# Binding a charged surface on the albA carrier domain

How does an antibody hold a surface that water already solvates well? Our site, on the carrier domain of the non-reducing polyketide synthase albA from Aspergillus brasiliensis, mixes acidic and basic side chains with a few leucines and prolines. Covering nonpolar groups is generally favorable, but a polar group stripped of water needs a new partner.

Target sequence: PSAPSLVKRALTILAEEVGLSESELTDELVFADYGVDSLLSLTVTGRYREELDIDLESSVFIDQPTVKDFKQFLAPMS

Starting antibody Fv: VH: QITLKESGPTLVKPTQTLTLTCTFSGFSLETEIGGKSWIRQPPGKALEWLASITRAGIKKYNPSLKSRLTVTKDTSKNQVVLTMTNMDPVDTATYYCARLFLLVFDYWGQGTLVTVSS VL: DIQMTQSPSSLSTSVGDRVTITCRASQDVKDLLAWYQQKPGKAPKLLIYDADELASGVASRFSGSGSGTDFTFTISSLQPEDVATYFCQQSKRTSVTFGQGTKLEIK

Every structure and binding outcome here comes from computation, not measurement. Numbering is sequential along each chain. Binder residues are marked heavy or light, and unmarked residues belong to the target. Each mutant is built on, and compared with, the best design so far, called the reference.

## 1. Light p.Lys30Arg

Light Lys30, in CDR-L1, rests against target Thr12. As a result of the change to arginine, predicted affinity is neither gained nor lost, and the reference stands. Arginine keeps the positive charge and also reaches Glu16, apparently to little effect.

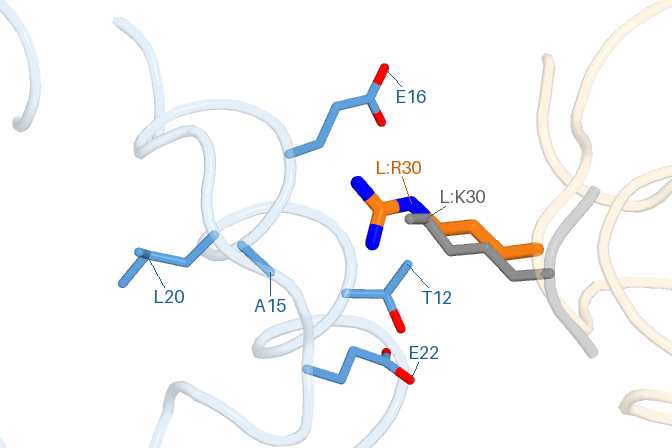
Light p.Lys30Arg near target Thr12 and Glu16, with the old side chain gray, the new one orange and target residues blue. In every panel, a dashed line is a polar contact in that particular model; the description keeps to bonds found in a majority of the models.

## 2. Heavy p.Gly34Val

Heavy Gly34, in CDR-H1, only grazes the target's loop residue Asp53. For valine, the model expects binding to hold, so the reference is unchanged. The contact remains marginal, which may explain the indifference.

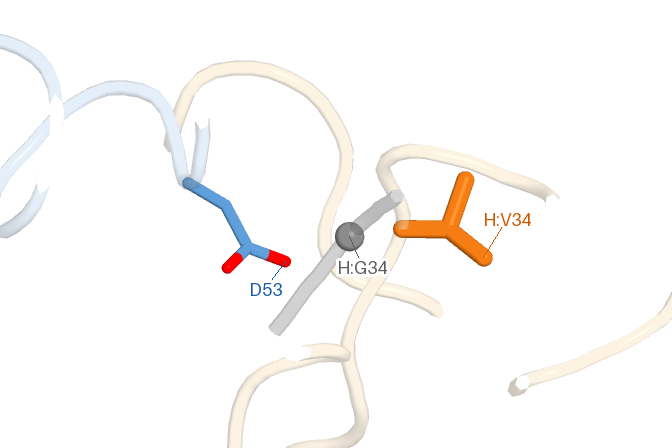
Heavy p.Gly34Val beside target Asp53.

## 3. Light p.Lys30Gly

This edit removes the side chain lying against Thr12. The mutant's predicted grip on the target tightens, and it becomes the reference.

Glycine makes no lasting target contact. Elsewhere, heavy Gly34 gains a backbone hydrogen bond to Asp53, while heavy Phe101 leaves Pro4. The benefit may therefore be indirect, through a change in how the antibody sits.

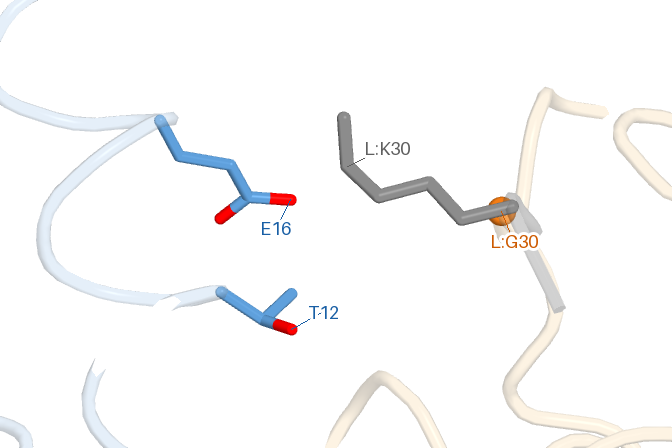
Light p.Lys30Gly with target Thr12 and Glu16.

## 4. Light p.Tyr49Ile

Light Tyr49, a framework residue, lies along Ser2, Ala3 and Pro4 and hydrogen-bonds to the Ala3 backbone. Set against the reference, the isoleucine mutant is predicted to bind worse, so tyrosine stays. Isoleucine still touches Ala3 and Pro4 but loses Ser2 and the hydrogen bond, probably because it is shorter and has no hydroxyl.

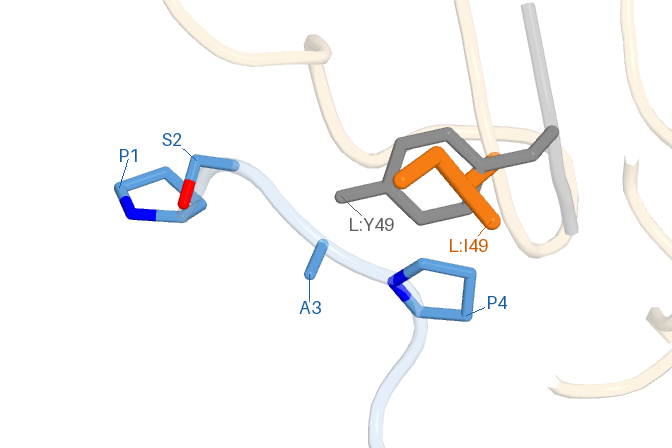
Light p.Tyr49Ile beside target Pro1 through Pro4.

## 5. Heavy p.Gly34Ala

Heavy Gly34 now hydrogen-bonds to Asp53 through its backbone. Following the addition of a methyl group, computed affinity decreases sharply, and glycine is retained.

The model cannot place this mutant reliably, so there are no contacts to explain the loss. Since the larger valine is tolerated in the starting design, size alone is an unlikely cause, and the sequence background may matter.

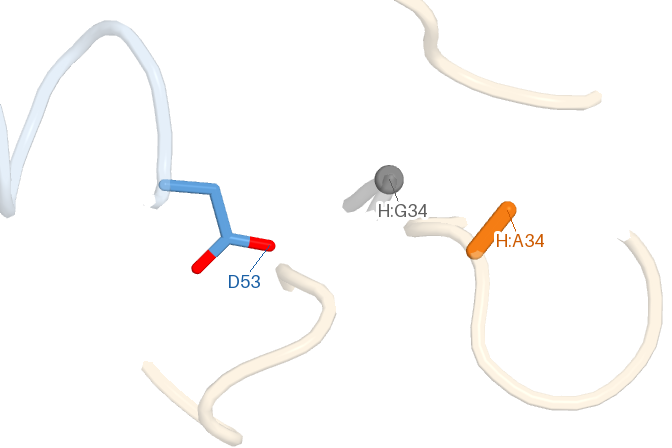
Heavy p.Gly34Ala with target Asp53.

## 6. Heavy p.Thr54Arg

Heavy Thr54, in CDR-H2, sits against Asp53. With arginine, the binder ends up binding far worse in the prediction, and the edit is dropped. No trustworthy bound arrangement emerges. A positive charge looks suited to this acidic patch, but perhaps the long side chain cannot fit.

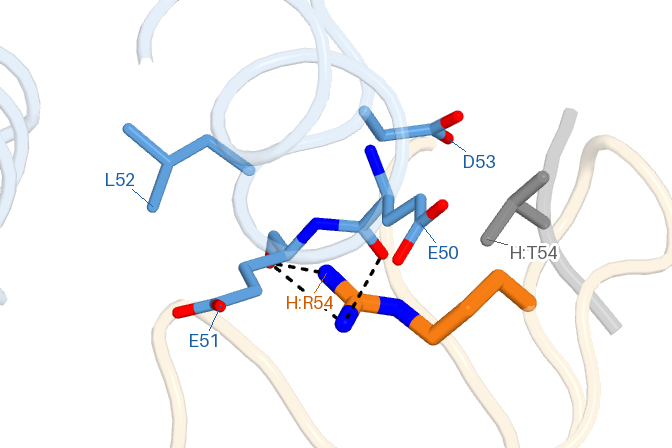
Heavy p.Thr54Arg with target Glu50 through Asp53.

## 7. Light p.Tyr49Trp

A larger ring replaces the tyrosine that covers Ser2 through Pro4 and bonds to the Ala3 backbone. As a result, some predicted affinity is lost, and the reference stands.

Tryptophan covers the same residues but bonds to the Ser2 backbone instead, and light Asp50 loses contact with Lys8. Aromatic character alone seems insufficient; ring shape and donor position probably count too.

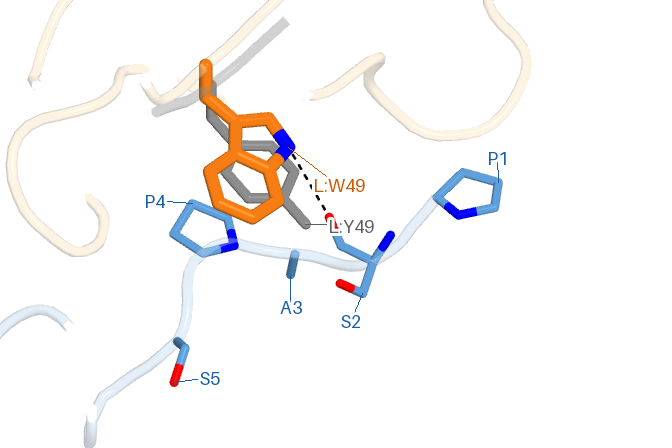
Light p.Tyr49Trp beside target Pro1 through Ser5.

## 8. Heavy p.Gly35Ile

Heavy Gly35, in CDR-H1, makes only glancing contact with Asp53. For isoleucine, the model expects binding to rise greatly, and this mutant becomes the reference.

The new side chain meets Glu51 and Asp53. Heavy Arg55 settles against Asp53, heavy Ala56 against Arg49 and heavy Leu103 against Leu52, although heavy Thr54 leaves Asp53 and heavy Arg55 loses a salt bridge to Asp55. Isoleucine plausibly fills empty space and helps seat the neighboring loops.

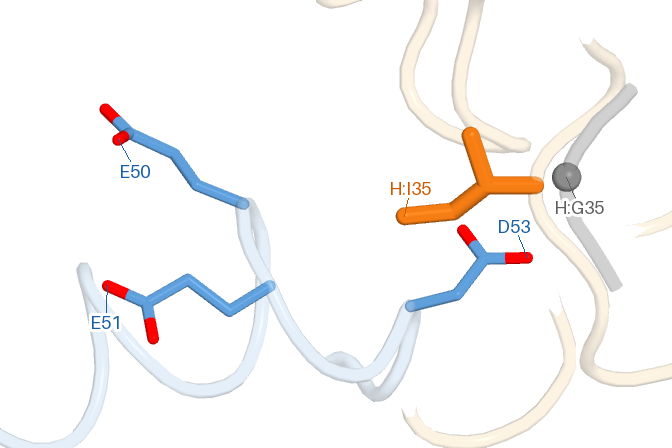
Heavy p.Gly35Ile with target Glu50, Glu51 and Asp53.

## 9. Heavy p.Arg55Asn / light p.Tyr49Asp

Heavy Arg55, in CDR-H2, holds Asp53 through a salt bridge, hydrogen bonds and packing, while light Tyr49 covers Ser2 through Pro4. The modelled grip of this mutant loosens greatly, and neither edit is kept.

Asparagine still touches Asp53 and bonds to it through its own backbone, but loses the salt bridge and the bond to the target's backbone. Aspartate keeps the Ala3 bond but loses Ser2. Among other shifts, heavy Leu102 and heavy Leu103 both leave Leu52. Lost charge pairing and lost nonpolar contact could each contribute, and we cannot separate the edits.

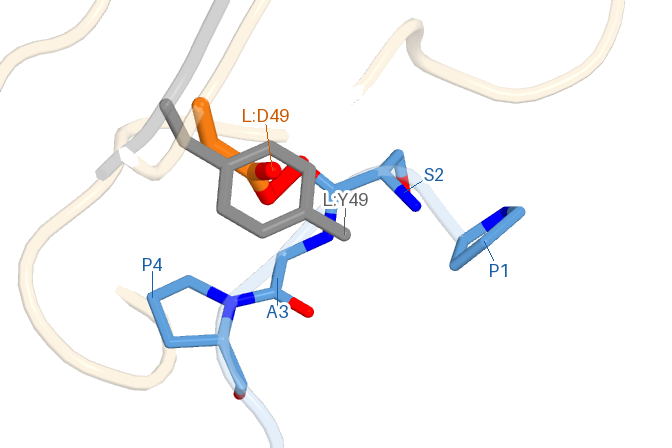
Light p.Tyr49Asp beside target Pro1 through Pro4.

## 10. Light p.Ser56Lys

Light Ser56, in CDR-L2, shares a backbone-to-backbone hydrogen bond with Ser2. Compared with the reference, the mutant's computed binding is judged equivalent, so serine stays. Lysine trades that bond for contact with Pro1 and Ser2, seemingly an even exchange.

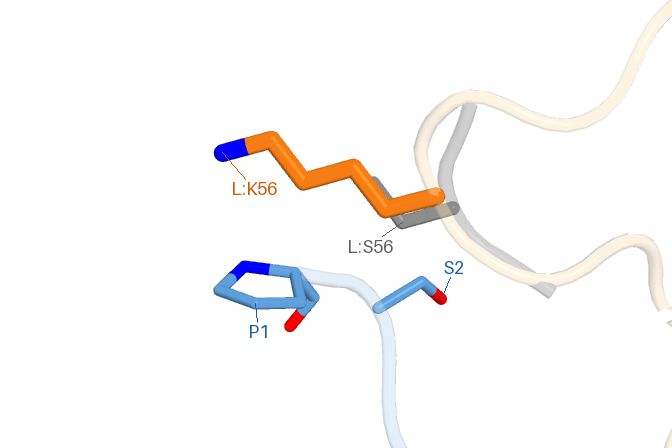
Light p.Ser56Lys with target Pro1 and Ser2.

## 11. Light p.Val96Tyr

Light Val96, in CDR-L3, has no persistent contact with the target. Following the change to tyrosine, predicted affinity increases, and the edit is carried forward.

Tyrosine makes no persistent contact either. Heavy Phe101 regains Pro4, while heavy Ile33 leaves Ile54, light Thr94 leaves Glu51 and light Ser56 loses its Ser2 bond. These shifts do not clearly explain the gain, though the ring may support the loops from within the antibody.

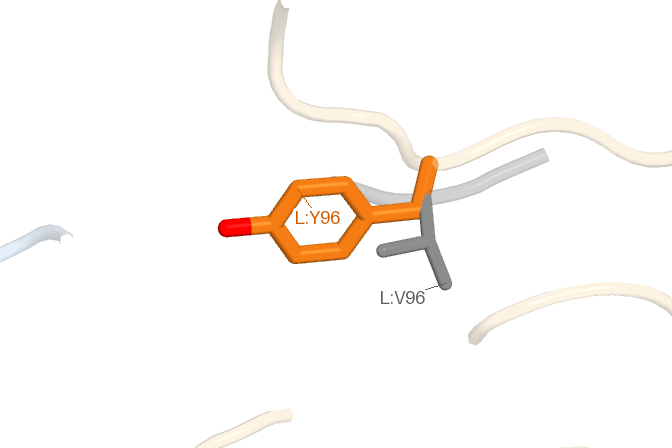
Light p.Val96Tyr, with no target residue near enough to draw.

## 12. Heavy p.Leu103Thr

Heavy Leu103, in CDR-H3, lies against Arg9 and Leu52, both in target helices. With threonine, the binder is expected to end up binding worse, so leucine remains.

Threonine hydrogen-bonds to Arg9 but gives up Leu52. Heavy Phe101 also leaves Pro4, while light Asp50 meets Lys8. The new polar bond apparently does not repay the lost hydrophobic contact.

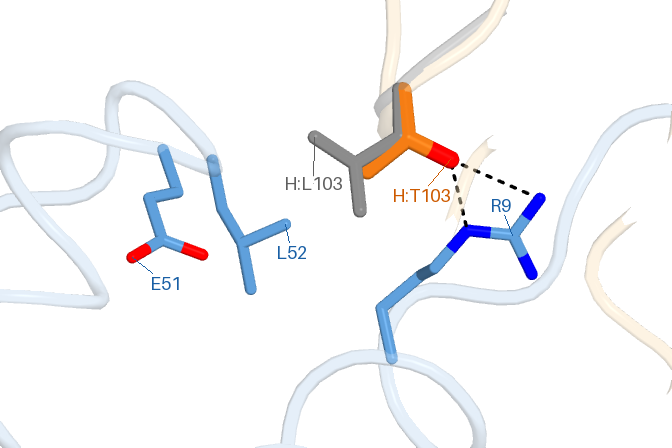
Heavy p.Leu103Thr with target Arg9, Glu51 and Leu52.

## 13. Heavy p.Leu102Tyr

Heavy Leu102 nestles among Pro4, Leu6 and Leu52, and its backbone bonds to Arg9. As a result of the change to tyrosine, some modelled affinity is lost, and the reference stands.

Tyrosine keeps those contacts and adds Ser5, but among the changes elsewhere, heavy Ala56 leaves Arg49 and heavy Phe101 leaves Pro4. The bulkier, more polar ring may fit this nonpolar patch only by displacing other parts of the binder.

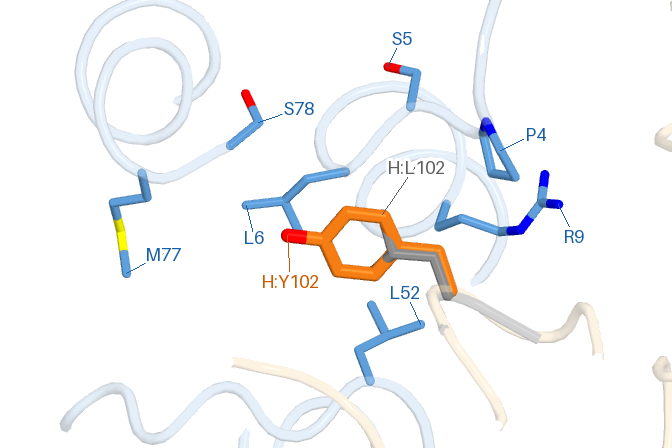
Heavy p.Leu102Tyr among target Pro4, Ser5, Leu6, Arg9 and Leu52.

## 14. Heavy p.Leu29Ile / light p.Ser95Pro

Neither heavy Leu29, in CDR-H1, nor light Ser95, in CDR-L3, touches the target consistently. For this pair of edits, the model expects binding to rise, and both enter the reference.

The new residues also lack lasting target contacts, but heavy Lys36 gains a salt bridge to Asp53 as heavy Thr54 leaves Glu50. Proline and β-branched isoleucine both restrict the backbone, so altered loop shape is a plausible cause, though neither edit can be credited alone.

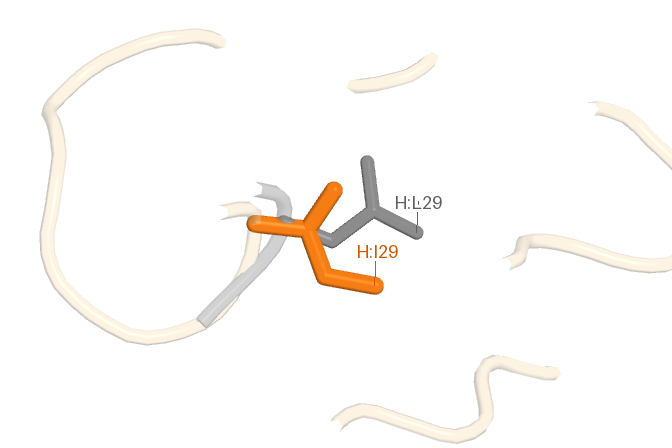
Heavy p.Leu29Ile, with no target residue near enough to draw.

## 15. Heavy p.Gly34Ala / heavy p.Val104Trp

Heavy Gly34 bonds to Asp53, and heavy Val104, in CDR-H3, rests on Pro4. The mutant's predicted grip loosens, and both edits are dropped.

Alanine preserves the backbone bond here. Tryptophan only brushes Pro4 and Arg9, heavy Phe101 leaves Pro4, and light Tyr49 loses a bond to the Pro1 backbone, although heavy Ile35 gains Leu52. A poorly fitting tryptophan is plausible, but mutant 5 warns that alanine may contribute.

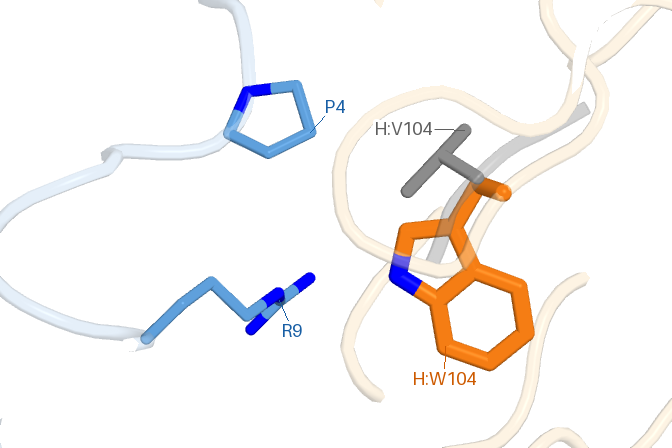
Heavy p.Val104Trp with target Pro4 and Arg9.

## What this target wants from a binder

The best design is mutant 14, which carries heavy p.Leu29Ile/p.Gly35Ile and light p.Lys30Gly/p.Ser95Pro/p.Val96Tyr. It is predicted to bind far better than the start, with a confidently modelled interface.

Final sequence: VH: QITLKESGPTLVKPTQTLTLTCTFSGFSIETEIGIKSWIRQPPGKALEWLASITRAGIKKYNPSLKSRLTVTKDTSKNQVVLTMTNMDPVDTATYYCARLFLLVFDYWGQGTLVTVSS VL: DIQMTQSPSSLSTSVGDRVTITCRASQDVGDLLAWYQQKPGKAPKLLIYDADELASGVASRFSGSGSGTDFTFTISSLQPEDVATYFCQQSKRTPYTFGQGTKLEIK

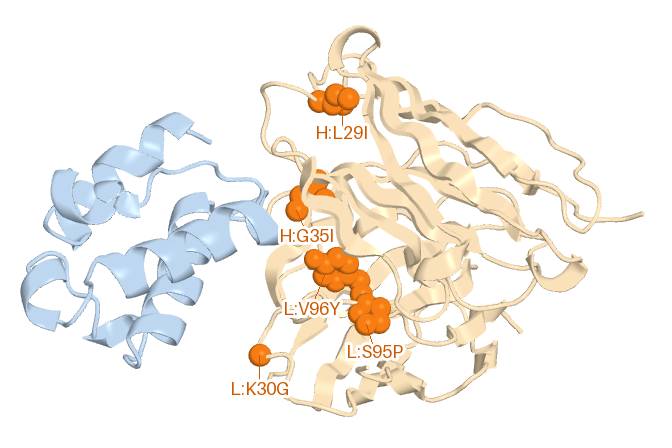
The final complex, with the target pale blue, the binder pale orange and side chains that differ from the start as orange spheres.

The predictions favor aliphatic side chains over the target's Pro4, Leu6 and Leu52, supplied by heavy Leu102, heavy Leu103 and heavy Val104 alongside the ring of heavy Phe101. Along the target's first residues, they favor tyrosine at light 49, which combines packing with hydrogen bonds to the backbone.

Around Asp53, they favor the bulk of heavy Ile35, the backbone of heavy Gly34, and positive charges at heavy Lys36 and heavy Arg55. Further salt bridges join heavy Lys60 to Glu50, light Asp31 to Lys8, light Asp50 to Arg9 and light Lys92 to Glu16, although no mutant tests these directly. Residues without direct contact also count, notably glycine at light 30 and tyrosine at light 96.

The predictions disfavor arginine at heavy 54, tyrosine at heavy 102, threonine at heavy 103, and isoleucine or tryptophan at light 49. Alanine at heavy 34 is also best avoided. Asparagine at heavy 55 and tryptophan at heavy 104 are suspect, but each appears only together with another edit.